# Nanobody Variants Against a Bacterial Copper Chaperone: Problems and Solutions

The target is a copper chaperone from Bacteria; the sequence shown may be one domain of it.

Target sequence: MKVKIKVPDMHCDHCKMTLEQSVGSLEGVSSVTVDLDARVVEADGEFELDDVVSAITNSGYSAREILDIQ

Starting nanobody, with residues numbered sequentially along each chain: QVKLEESGGGSVQTGGSLRLTCAASGRSISYYVMGWFRQAPGKEREFVSGISLGGRGTGYADSVKGRFTISRDNAKNTVDLQMNSLKPEDTAIYYCAASTFLTVLQRESEVAYWGQGTQVTVSS

A model of the two together, with the target as the first chain:
Amino acid sequence: MKVKIKVPDMHCDHCKMTLEQSVGSLEGVSSVTVDLDARVVEADGEFELDDVVSAITNSGYSAREILDIQ
Amino acid sequence: QVKLEESGGGSVQTGGSLRLTCAASGRSISYYVMGWFRQAPGKEREFVSGISLGGRGTGYADSVKGRFTISRDNAKNTVDLQMNSLKPEDTAIYYCAASTFLTVLQRESEVAYWGQGTQVTVSS
């Protein structure tokens, strides 16, 4: 599964590194890509979507919308 | 695409109970924030209840708080609305709704997929 999530309050390289670490540490996540310009977090692997959303919100960021699921 | 089908509607007396079920097919509801809306004759469709992806967050319209309970079962791919202490003003077509937004569903504009609706009639 590959998911793209809009995270509108992600503004800086620290935000990117925090989210890459938090989401990338989840069981079943094979890779994570953070696009600061688009304000998007992309996760790839076999995981529960709610766990990715929780990792984003527990890090202090907003998970606003699922833009794509593959 | 997810397809939504409601069941459990019918006629009951004031003070009665009904349980509505929304069965989904085509895709898992684990990807959606889910909810219920209703439309009474001559009125606009209004929010009833919503539930988050994991089921931890719920929301209710003021008119149904304490009487209705939303729940989801991702393994069965269903969302339920338990309706207790029913009143004639609850008479409406009830619609299951799915959203790609991640906050608890509250507005019709957030809905991506609708069910066909099921009639609930509450008599005096």
């Amino acid at each position: 599964m590959k998911v793209k999530i809009k995270v509108p309050d992600m503004h800086c390289d620290h935000c990117k590194m925090t989210l890459e670490q938090s989401v990338g540490s989840l069981e079943g996540v094979s890779s994570v890509t953070v696009d600061l310009d688009a304000r998007v977090v992309e996760a790839d692997g076999e995981f529960e979507l709610d766990d990715v959303v929780s990792a984003i919100t527990n890090s202090g960021y907003s998970a606003r919308e699922i833009l794509d699921i593959q | 695409q997810v397809k939504l089908e409601e069941s459990g509607g019918g006629s009951v007396q004031t003070g009665g109970s009904l349980r509505l079920t929304c069965a989904a097919s085509g895709r898992s509801i684990s990807y959606y924030v889910m909810g219920w809306f209703r439309q009474a004759p001559g009125k606009e469709r209004e929010f009833v209840s919503g539930i988050s992806l994991g089921g931890r967050g719920t929301g209710y319209a003021d008119s149904v708080k304490g009487r209705f309970t939303i729940s989801r079962d991702n393994a069965k791919n269903t969302v339920d609305l338990q309706m207790n202490s029913l009143k004639p003003e609850d008479t409406a077509i009830y619609y299951c709704a799915a959203s790609t937004f991640l906050t608890v569903l509250q507005r019709e504009s957030e809905v991506a997929y609708w069910g066909q609706g099921t009639q609930v009639t509450v008599s005096s």

Every structure and binding outcome described here is computed from models; none has been measured in a laboratory.

## Tyr31→His / Leu53→Phe / Gly54→Ala

Problem: The parent sequence, meaning the best design so far, is at this point the starting nanobody. Tyr31, in the first binding loop (CDR1), rests against target residues Met1, Leu49 and Ile69. Leu53, in the second loop (CDR2), covers target Leu49 and Asp50, while its neighbor Gly54 only grazes Asp50. If we swap in the Tyr31→His/Leu53→Phe/Gly54→Ala variant, does the binder hold onto the target any differently?

Solution: Yes, it is predicted to hold on better, and all three mutations carry forward. His31 keeps Leu49 and Ile69 but gives up Met1. Phe53 keeps its old neighbors and adds target Ile66. The backbones of Phe53 and Ala54 each hydrogen-bond to Asp50, binder Ser52 also hydrogen-bonds to it, and binder Arg56 adds a salt bridge to Asp51. A likely contributor is Phe53, whose larger hydrophobic side chain covers more of the target's nonpolar surface, though the three changes are not separated.

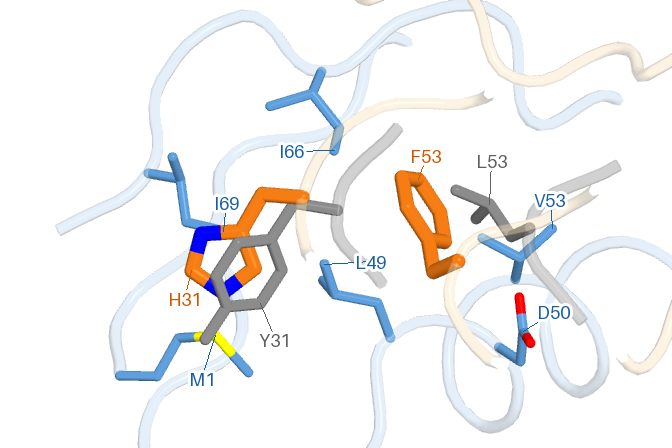
Close-up of Tyr31→His and Leu53→Phe, with the old side chains gray, the new ones orange, and target residues Met1, Leu49, Asp50, Val53, Ile66 and Ile69 blue. Throughout, dashed lines are the polar contacts of just the one model drawn; the text goes by what most predictions agree on, which may be fewer bonds.

## Phe53→Ile / Arg56→His / Thr100→Asn

Problem: Two of these mutations are in CDR2 and one is in the third loop (CDR3). Phe53 covers target Leu49, Asp50 and Ile66, and its backbone hydrogen-bonds to Asp50. Arg56 forms salt bridges with target Asp50 and Asp51. Thr100 pairs with target Ile66, backbone to backbone. Does Phe53→Ile/Arg56→His/Thr100→Asn compromise binding relative to the parent sequence?

Solution: Yes, the model expects it to compromise binding severely, so the parent stays as it was. The prediction does not settle on a trustworthy placement for the variant, so no new contacts can be read from it. One plausible factor is Arg56: histidine is mostly uncharged at neutral pH and would answer the two aspartates less strongly.

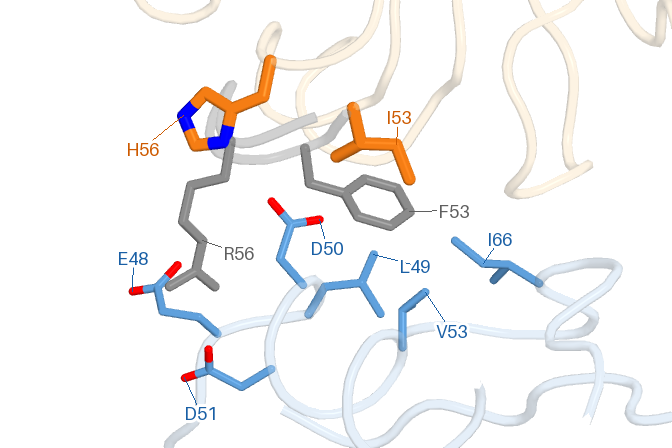
Close-up of Phe53→Ile and Arg56→His, with target residues Glu48, Leu49, Asp50, Asp51, Val53 and Ile66.

## His31→Leu / Thr100→Ser

Problem: His31 in CDR1 lies against target Leu49 and Ile69. Thr100 in CDR3 holds its backbone-to-backbone hydrogen bond with target Ile66. Would ordering His31→Leu/Thr100→Ser give a better binder than the parent sequence?

Solution: No, a much worse binder is predicted, and neither mutation is kept. The model finds no dependable arrangement at the interface. The result is hard to explain: leucine is hydrophobic, as are the target residues around position 31, and serine is a close, slightly smaller relative of threonine. The known contacts don't say which change does the damage.

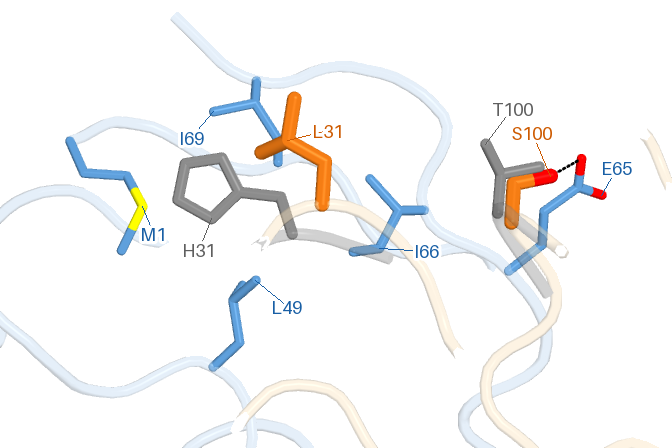
Close-up of His31→Leu and Thr100→Ser, with target residues Met1, Leu49, Glu65, Ile66 and Ile69.

## Ser52→Asn / Phe53→Ser / Leu102→Ser

Problem: In CDR2, Ser52 hydrogen-bonds to target Asp50, and Phe53 covers Leu49, Asp50 and Ile66. In CDR3, Leu102 nestles among target Val53, Ala63, Arg64, Glu65 and Ile66, and its backbone pairs with that of Arg64. If we swap in the Ser52→Asn/Phe53→Ser/Leu102→Ser variant, does the binder hold onto the target any differently?

Solution: Yes, it is predicted to lose hold by a large margin, and the parent sequence is unchanged. The modelled complex is too uncertain to give reliable new contacts. The probable reason is that two hydrophobic side chains become small, polar serines, leaving little to cover the target's nonpolar residues.

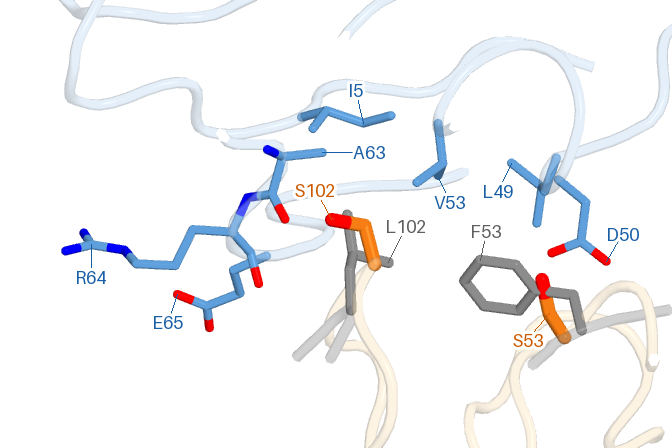
Close-up of Leu102→Ser and Phe53→Ser, the variant laid onto the earlier design's pose, with target residues Ile5, Leu49, Asp50, Val53, Ala63, Arg64 and Glu65.

## Phe101→Tyr / Leu102→Phe

Problem: These neighbors sit in CDR3. Phe101 lies against target Arg64 and Glu65. Leu102 contacts Val53, Ala63, Arg64, Glu65 and Ile66, with a backbone-to-backbone hydrogen bond to Arg64. Does Phe101→Tyr/Leu102→Phe compromise binding relative to the parent sequence?

Solution: Yes, it compromises predicted binding badly, and the parent keeps both original residues. The model cannot place the variant with confidence. Both replacements are aromatic, so loss of hydrophobic character is not an obvious cause. The extra bulk of phenylalanine at position 102 may be hard to accommodate, but the paired mutations leave that open.

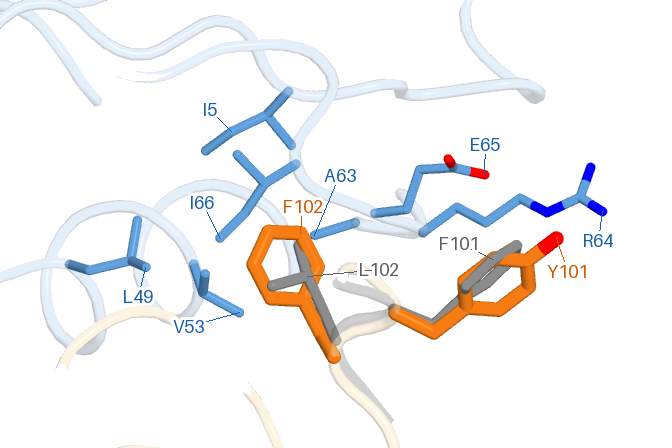
Close-up of Leu102→Phe and Phe101→Tyr, with target residues Ile5, Leu49, Val53, Ala63, Arg64, Glu65 and Ile66.

## Ser30→Pro / Phe53→Arg / Thr100→Ser

Problem: Ser30 in CDR1 only brushes target Leu49. Phe53 in CDR2 covers Leu49, Asp50 and Ile66, and Thr100 in CDR3 pairs with the backbone of Ile66. Would ordering Ser30→Pro/Phe53→Arg/Thr100→Ser give a better binder than the parent sequence?

Solution: No, the prediction is a far worse binder, and the parent stands. Pro30 makes no lasting contact. Arg53 keeps Leu49 and gains a salt bridge with Asp50, but Ile66 is lost. Ser100 keeps its backbone pairing and adds a hydrogen bond to Glu65. Meanwhile Ser52, Ala54 and Arg56 all lose their polar links to Asp50. Perhaps Arg53 competes with them for the same aspartate, so its new salt bridge replaces contacts instead of adding to them.

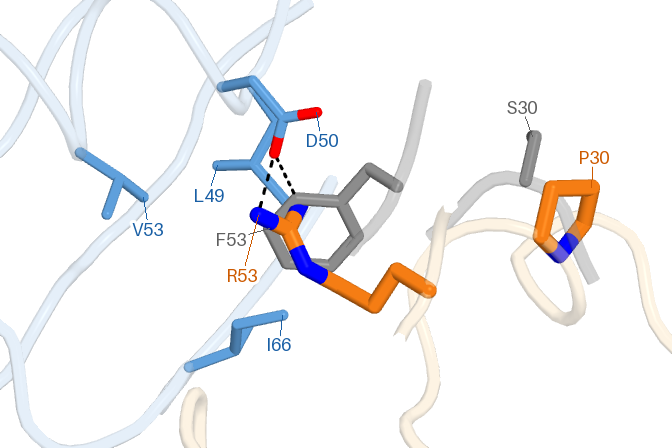
Close-up of Phe53→Arg and Ser30→Pro, with target residues Leu49, Asp50, Val53 and Ile66.

## Thr100→Val / Phe101→Ile

Problem: In CDR3, Thr100 pairs with target Ile66 through its backbone, and Phe101 rests on Arg64 and Glu65. If we swap in the Thr100→Val/Phe101→Ile variant, does the binder hold onto the target any differently?

Solution: Yes, it is predicted to lose hold, and the drop is large. The parent sequence remains in place. No reliable interface emerges from the model. Isoleucine is smaller than phenylalanine and has no aromatic ring, so it may cover Arg64 and Glu65 less well, but the valine change could matter too.

## Phe53→Lys / Ala54→Arg / Thr100→Phe

Problem: Phe53 covers target Leu49, Asp50 and Ile66. Next to it in CDR2, Ala54 hydrogen-bonds to Asp50 through its backbone. Thr100 in CDR3 pairs with the backbone of Ile66. Does Phe53→Lys/Ala54→Arg/Thr100→Phe compromise binding relative to the parent sequence?

Solution: Yes, it is predicted to compromise binding heavily, so none of the three is adopted. The model gives no believable position for the altered loops. Asp50 might seem to invite positive charge, but lysine gives up the hydrophobic cover that Phe53 offers Leu49 and Ile66, which may be part of the cost.

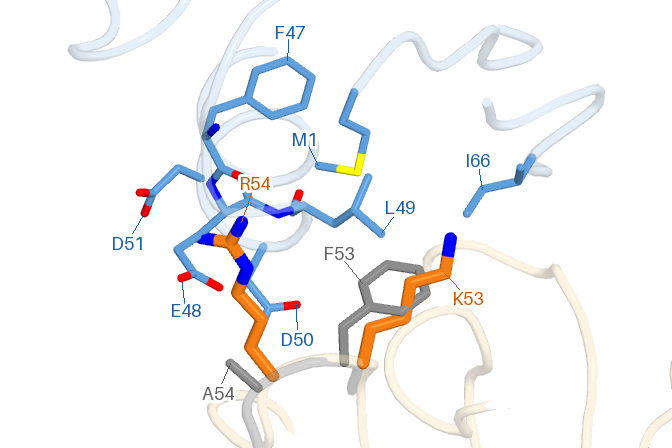
Close-up of Phe53→Lys and Ala54→Arg, the variant laid onto the earlier design's pose, with target residues Met1, Phe47, Glu48, Leu49, Asp50, Asp51 and Ile66.

## Thr103→Glu / Leu105→Asp / Ala112→Asn

Problem: Thr103, Leu105 and Ala112 all belong to CDR3, yet none has a lasting contact with the target. Would ordering Thr103→Glu/Leu105→Asp/Ala112→Asn give a better binder than the parent sequence?

Solution: Yes, a better binder is predicted, and all three mutations join the parent sequence. The new residues still do not touch the target. What appears instead is a salt bridge between binder Glu110, which is unchanged, and target Arg64. That attraction between opposite charges may account for some of the gain, but the contacts do not show how the mutations bring it about.

## His31→Trp / Ser52→Thr / Phe53→Arg

Problem: His31 in CDR1 touches target Leu49 and Ile69. In CDR2, Ser52 now only skims Asp50, while Phe53 covers Leu49, Asp50 and Ile66. If we swap in the His31→Trp/Ser52→Thr/Phe53→Arg variant, does the binder hold onto the target any differently?

Solution: Yes, it loses hold by a wide margin in the predictions, and the parent is retained. The pose is not dependable enough to list contacts. Arginine in place of Phe53 again puts a charged group where a hydrophobic one meets Leu49 and Ile66, a reasonable suspect, although bulky Trp31 changes at the same time.

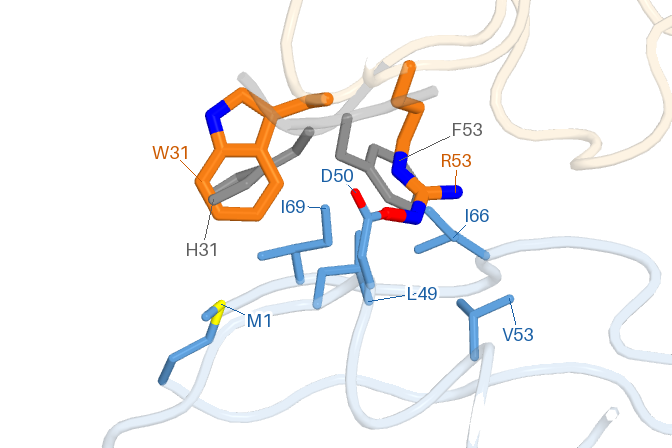
Close-up of Phe53→Arg and His31→Trp, with target residues Met1, Leu49, Asp50, Val53, Ile66 and Ile69.

## Ser52→Arg / Arg56→Thr / Arg107→Gly

Problem: In CDR2, Ser52 skims target Asp50, and Arg56 lies against Asp50 while forming salt bridges with Asp50 and Asp51. Arg107 in CDR3 has no steady contact. Does Ser52→Arg/Arg56→Thr/Arg107→Gly compromise binding relative to the parent sequence?

Solution: Yes, the predicted loss is large, and the parent sequence does not change. Arg52 makes only faint contact with Asp50 and Val53. Thr56 keeps a hydrogen bond to Asp50 but no salt bridge, and Gly107 touches nothing. The salt bridge from Glu110 to Arg64 also disappears. The likeliest weakness is at position 56, where uncharged threonine cannot replace arginine's attraction to two aspartates.

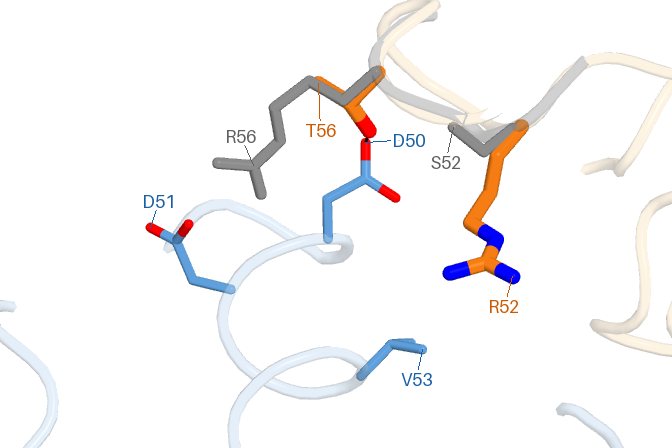
Close-up of Arg56→Thr and Ser52→Arg, with target residues Asp50, Asp51 and Val53.

## Phe53→Arg / Thr100→Ser / Leu102→Phe

Problem: Phe53 in CDR2 covers target Leu49, Asp50 and Ile66. In CDR3, Thr100 hydrogen-bonds to Glu65 and pairs with the backbone of Ile66, while Leu102 contacts Ala63, Arg64, Glu65 and Ile66 and pairs with the backbone of Arg64. Would ordering Phe53→Arg/Thr100→Ser/Leu102→Phe give a better binder than the parent sequence?

Solution: No, a far worse binder is predicted, and the parent holds its place. Arg53 retains only Ile66. Ser100 keeps both of its hydrogen bonds. Phe102 keeps every earlier contact and adds Ile5 and Val53. Elsewhere, Ala54 loses its bond to Asp50, Arg56 its salt bridge to Asp51, and Glu110 its salt bridge to Arg64. The lost charge pairs probably outweigh the added hydrophobic contact.

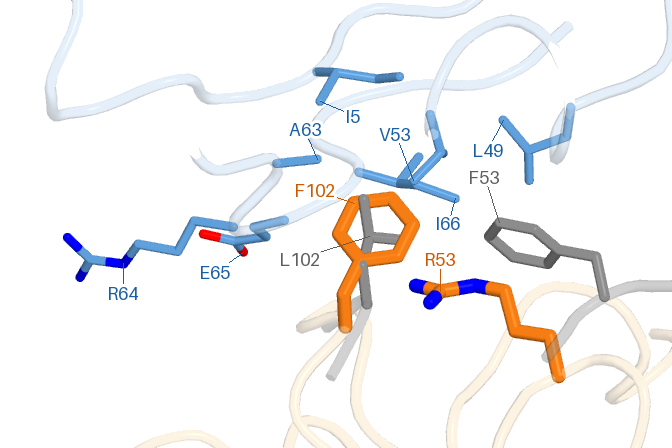
Close-up of Leu102→Phe and Phe53→Arg, with target residues Ile5, Leu49, Val53, Ala63, Arg64, Glu65 and Ile66.

## Ala54→Arg / Leu102→Phe / Glu110→Asp

Problem: Ala54 in CDR2 hydrogen-bonds to target Asp50 through its backbone. In CDR3, Leu102 sits among Ala63, Arg64, Glu65 and Ile66, and Glu110 forms a salt bridge with Arg64. If we swap in the Ala54→Arg/Leu102→Phe/Glu110→Asp variant, does the binder hold onto the target any differently?

Solution: Yes, it is expected to lose hold, again by a large amount, and the parent is kept. Arg54 forms a salt bridge with target Glu48, and Phe102 reaches Ile5 and Val53 while keeping its former contacts. Asp110, however, touches nothing steadily, and Arg56 loses Asp51. Aspartate has the same charge as glutamate but a shorter side chain, which may be why it misses Arg64.

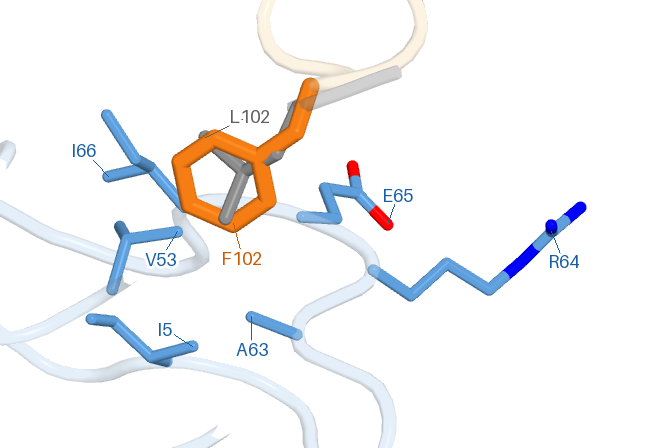
Close-up of Leu102→Phe, with target residues Ile5, Val53, Ala63, Arg64, Glu65 and Ile66.

## Phe53→Met / Leu102→Arg / Glu110→Ser

Problem: Phe53 covers target Leu49, Asp50 and Ile66 from CDR2. In CDR3, Leu102 contacts Ala63, Arg64, Glu65 and Ile66, and Glu110 pairs with Arg64. Does Phe53→Met/Leu102→Arg/Glu110→Ser compromise binding relative to the parent sequence?

Solution: Yes, the model predicts a severe loss, and the parent stays. It offers no trustworthy view of the new contacts. Charge is a plausible cause: Arg102 would bring a second positive group near target Arg64, while Ser110 removes the negative one that balances it.

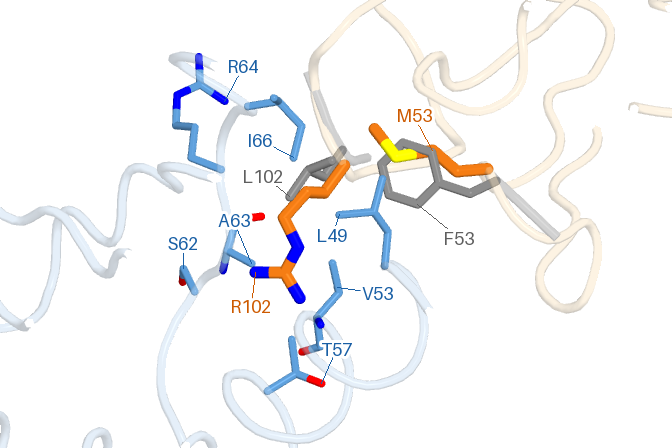
Close-up of Leu102→Arg and Phe53→Met, the variant laid onto the earlier design's pose, with target residues Leu49, Val53, Thr57, Ser62, Ala63, Arg64 and Ile66.

## Ile29→Leu / His31→Phe / Phe53→Met

Problem: Ile29 in CDR1 has no steady target contact, while His31 in the same loop touches Leu49 and Ile69. Phe53 in CDR2 covers Leu49, Asp50 and Ile66. Would ordering Ile29→Leu/His31→Phe/Phe53→Met give a better binder than the parent sequence?

Solution: No, an equivalent binder is predicted, so the parent is left unchanged. Leu29 still touches nothing, Phe31 keeps only Ile69, and Met53 keeps only Leu49. Ala54 also loses its hydrogen bond to Asp50. Despite these thinner contacts the prediction holds level, perhaps because both contacting replacements are still hydrophobic.

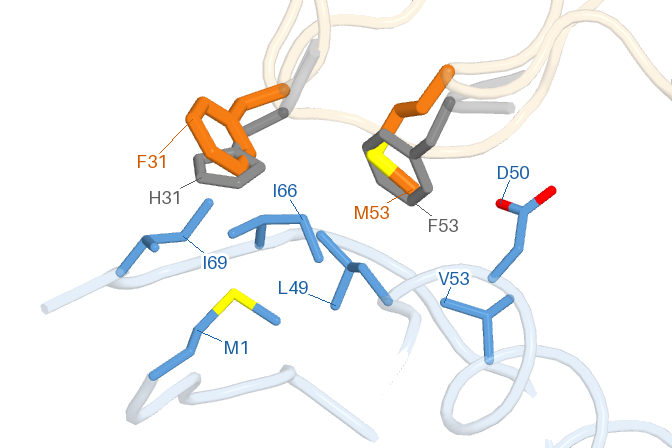
Close-up of Phe53→Met and His31→Phe, with target residues Met1, Leu49, Asp50, Val53, Ile66 and Ile69.

## Ser52→His / Gly57→Ser

Problem: Both residues are in CDR2. Ser52 skims target Asp50, and Gly57 has no steady contact. If we swap in the Ser52→His/Gly57→Ser variant, does the binder hold onto the target any differently?

Solution: Yes, it is predicted to hold on better, and both mutations carry forward. His52 still only grazes Asp50, and Ser57 touches nothing. Phe53 gains Val53 but gives up Ile66, while Ala54 loses its hydrogen bond to Asp50 and Arg56 its salt bridge to Asp51. These contacts do not explain the improvement.

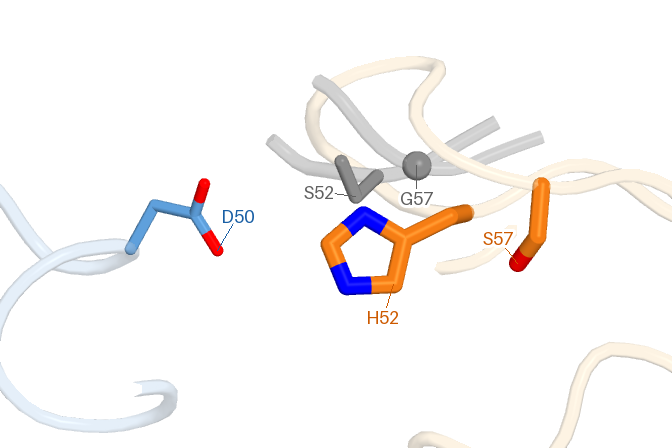
Close-up of Ser52→His and Gly57→Ser, with target residue Asp50.

## Phe53→Glu / Thr100→Arg / Phe101→Tyr

Problem: Phe53 in CDR2 now covers target Leu49, Asp50 and Val53. In CDR3, Thr100 hydrogen-bonds to Glu65 and pairs with the backbone of Ile66, and Phe101 rests on Arg64 and Glu65. Does Phe53→Glu/Thr100→Arg/Phe101→Tyr compromise binding relative to the parent sequence?

Solution: Yes, it is predicted to compromise binding greatly, and the parent is retained. No firm placement emerges. Glu53 would set a negative charge beside target Asp50, where like charges repel, so it is a likely contributor among the three.

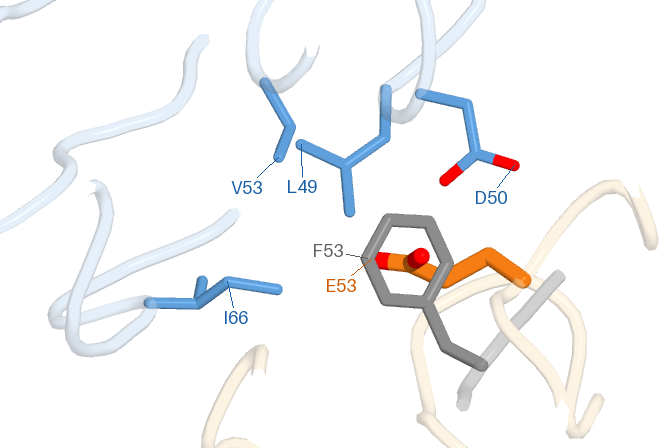
Close-up of Phe53→Glu, with target residues Leu49, Asp50, Val53 and Ile66.

## His52→Asn / Phe53→Arg / Leu102→His

Problem: In CDR2, His52 grazes target Asp50 and Phe53 covers Leu49, Asp50 and Val53. Leu102 in CDR3 contacts Val53, Ala63, Arg64 and Ile66 and pairs with the backbone of Arg64. Would ordering His52→Asn/Phe53→Arg/Leu102→His give a better binder than the parent sequence?

Solution: No, a much worse binder is predicted, and the parent sequence stands. The model leaves the variant's position unresolved. Arginine and histidine both replace hydrophobic side chains that face nonpolar target residues, which probably weakens the fit.

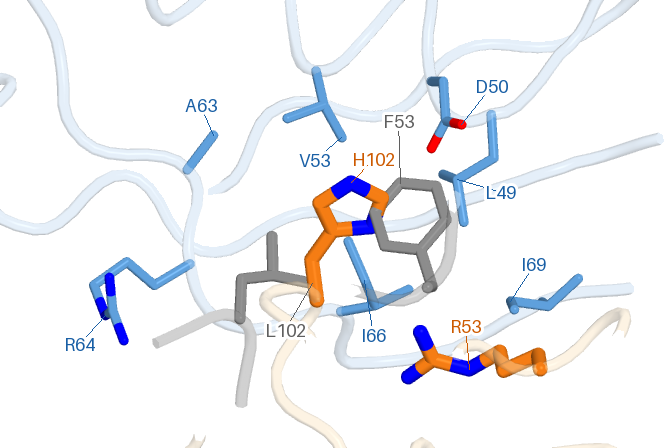
Close-up of Leu102→His and Phe53→Arg, with target residues Leu49, Asp50, Val53, Ala63, Arg64, Ile66 and Ile69.

## The Best Design

The best design overall is the parent sequence left after the Ser52→His/Gly57→Ser variant. It also carries Tyr31→His, Leu53→Phe, Gly54→Ala, Thr103→Glu, Leu105→Asp and Ala112→Asn. It is predicted to bind far better than the starting nanobody, with a confidently modelled interface.

Final nanobody sequence: QVKLEESGGGSVQTGGSLRLTCAASGRSISHYVMGWFRQAPGKEREFVSGIHFAGRSTGYADSVKGRFTISRDNAKNTVDLQMNSLKPEDTAIYYCAASTFLEVDQRESEVNYWGQGTQVTVSS

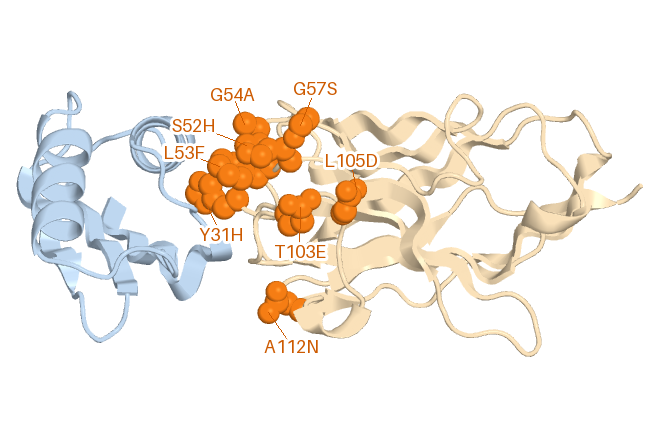
The whole final complex, with the target pale blue, the binder pale orange, and the side chains that differ from the start shown as orange spheres.

## What This Target Wants from a Binder

The predictions favor a hydrophobic side chain at binder position 53, facing target Leu49, Asp50 and Val53. Phenylalanine is the residue kept there, and methionine holds level in one combination. Arginine, lysine, glutamate and serine appear only in variants predicted to be far worse, though always with other mutations.

Position 102 favors leucine among target Val53, Ala63, Arg64 and Ile66. Serine, arginine, histidine and the larger phenylalanine all come with large predicted losses, never in isolation. Phenylalanine shows that more contacts need not mean a better prediction. Beside it, Phe101 rests on Arg64 and Glu65, and no tested replacement does well in company.

Charge matters at two places. Arg56 answers target Asp50, and variants with histidine or threonine there fare far worse. Glu110 answers target Arg64, and the shorter aspartate loses that contact. Both are best left alone.

Position 31 sits by Leu49 and Ile69. Histidine is kept, and phenylalanine appears in a variant that holds level, while leucine and tryptophan appear only in poor combinations. Thr100 is also best kept, although serine preserves its contacts, so its part in the losses is unclear.

Finally, residues that barely meet the target, or never do, can still accompany gains, as at positions 52, 57, 103, 105 and 112. The contacts do not explain why, so those changes are better treated as leads to test one at a time than as rules.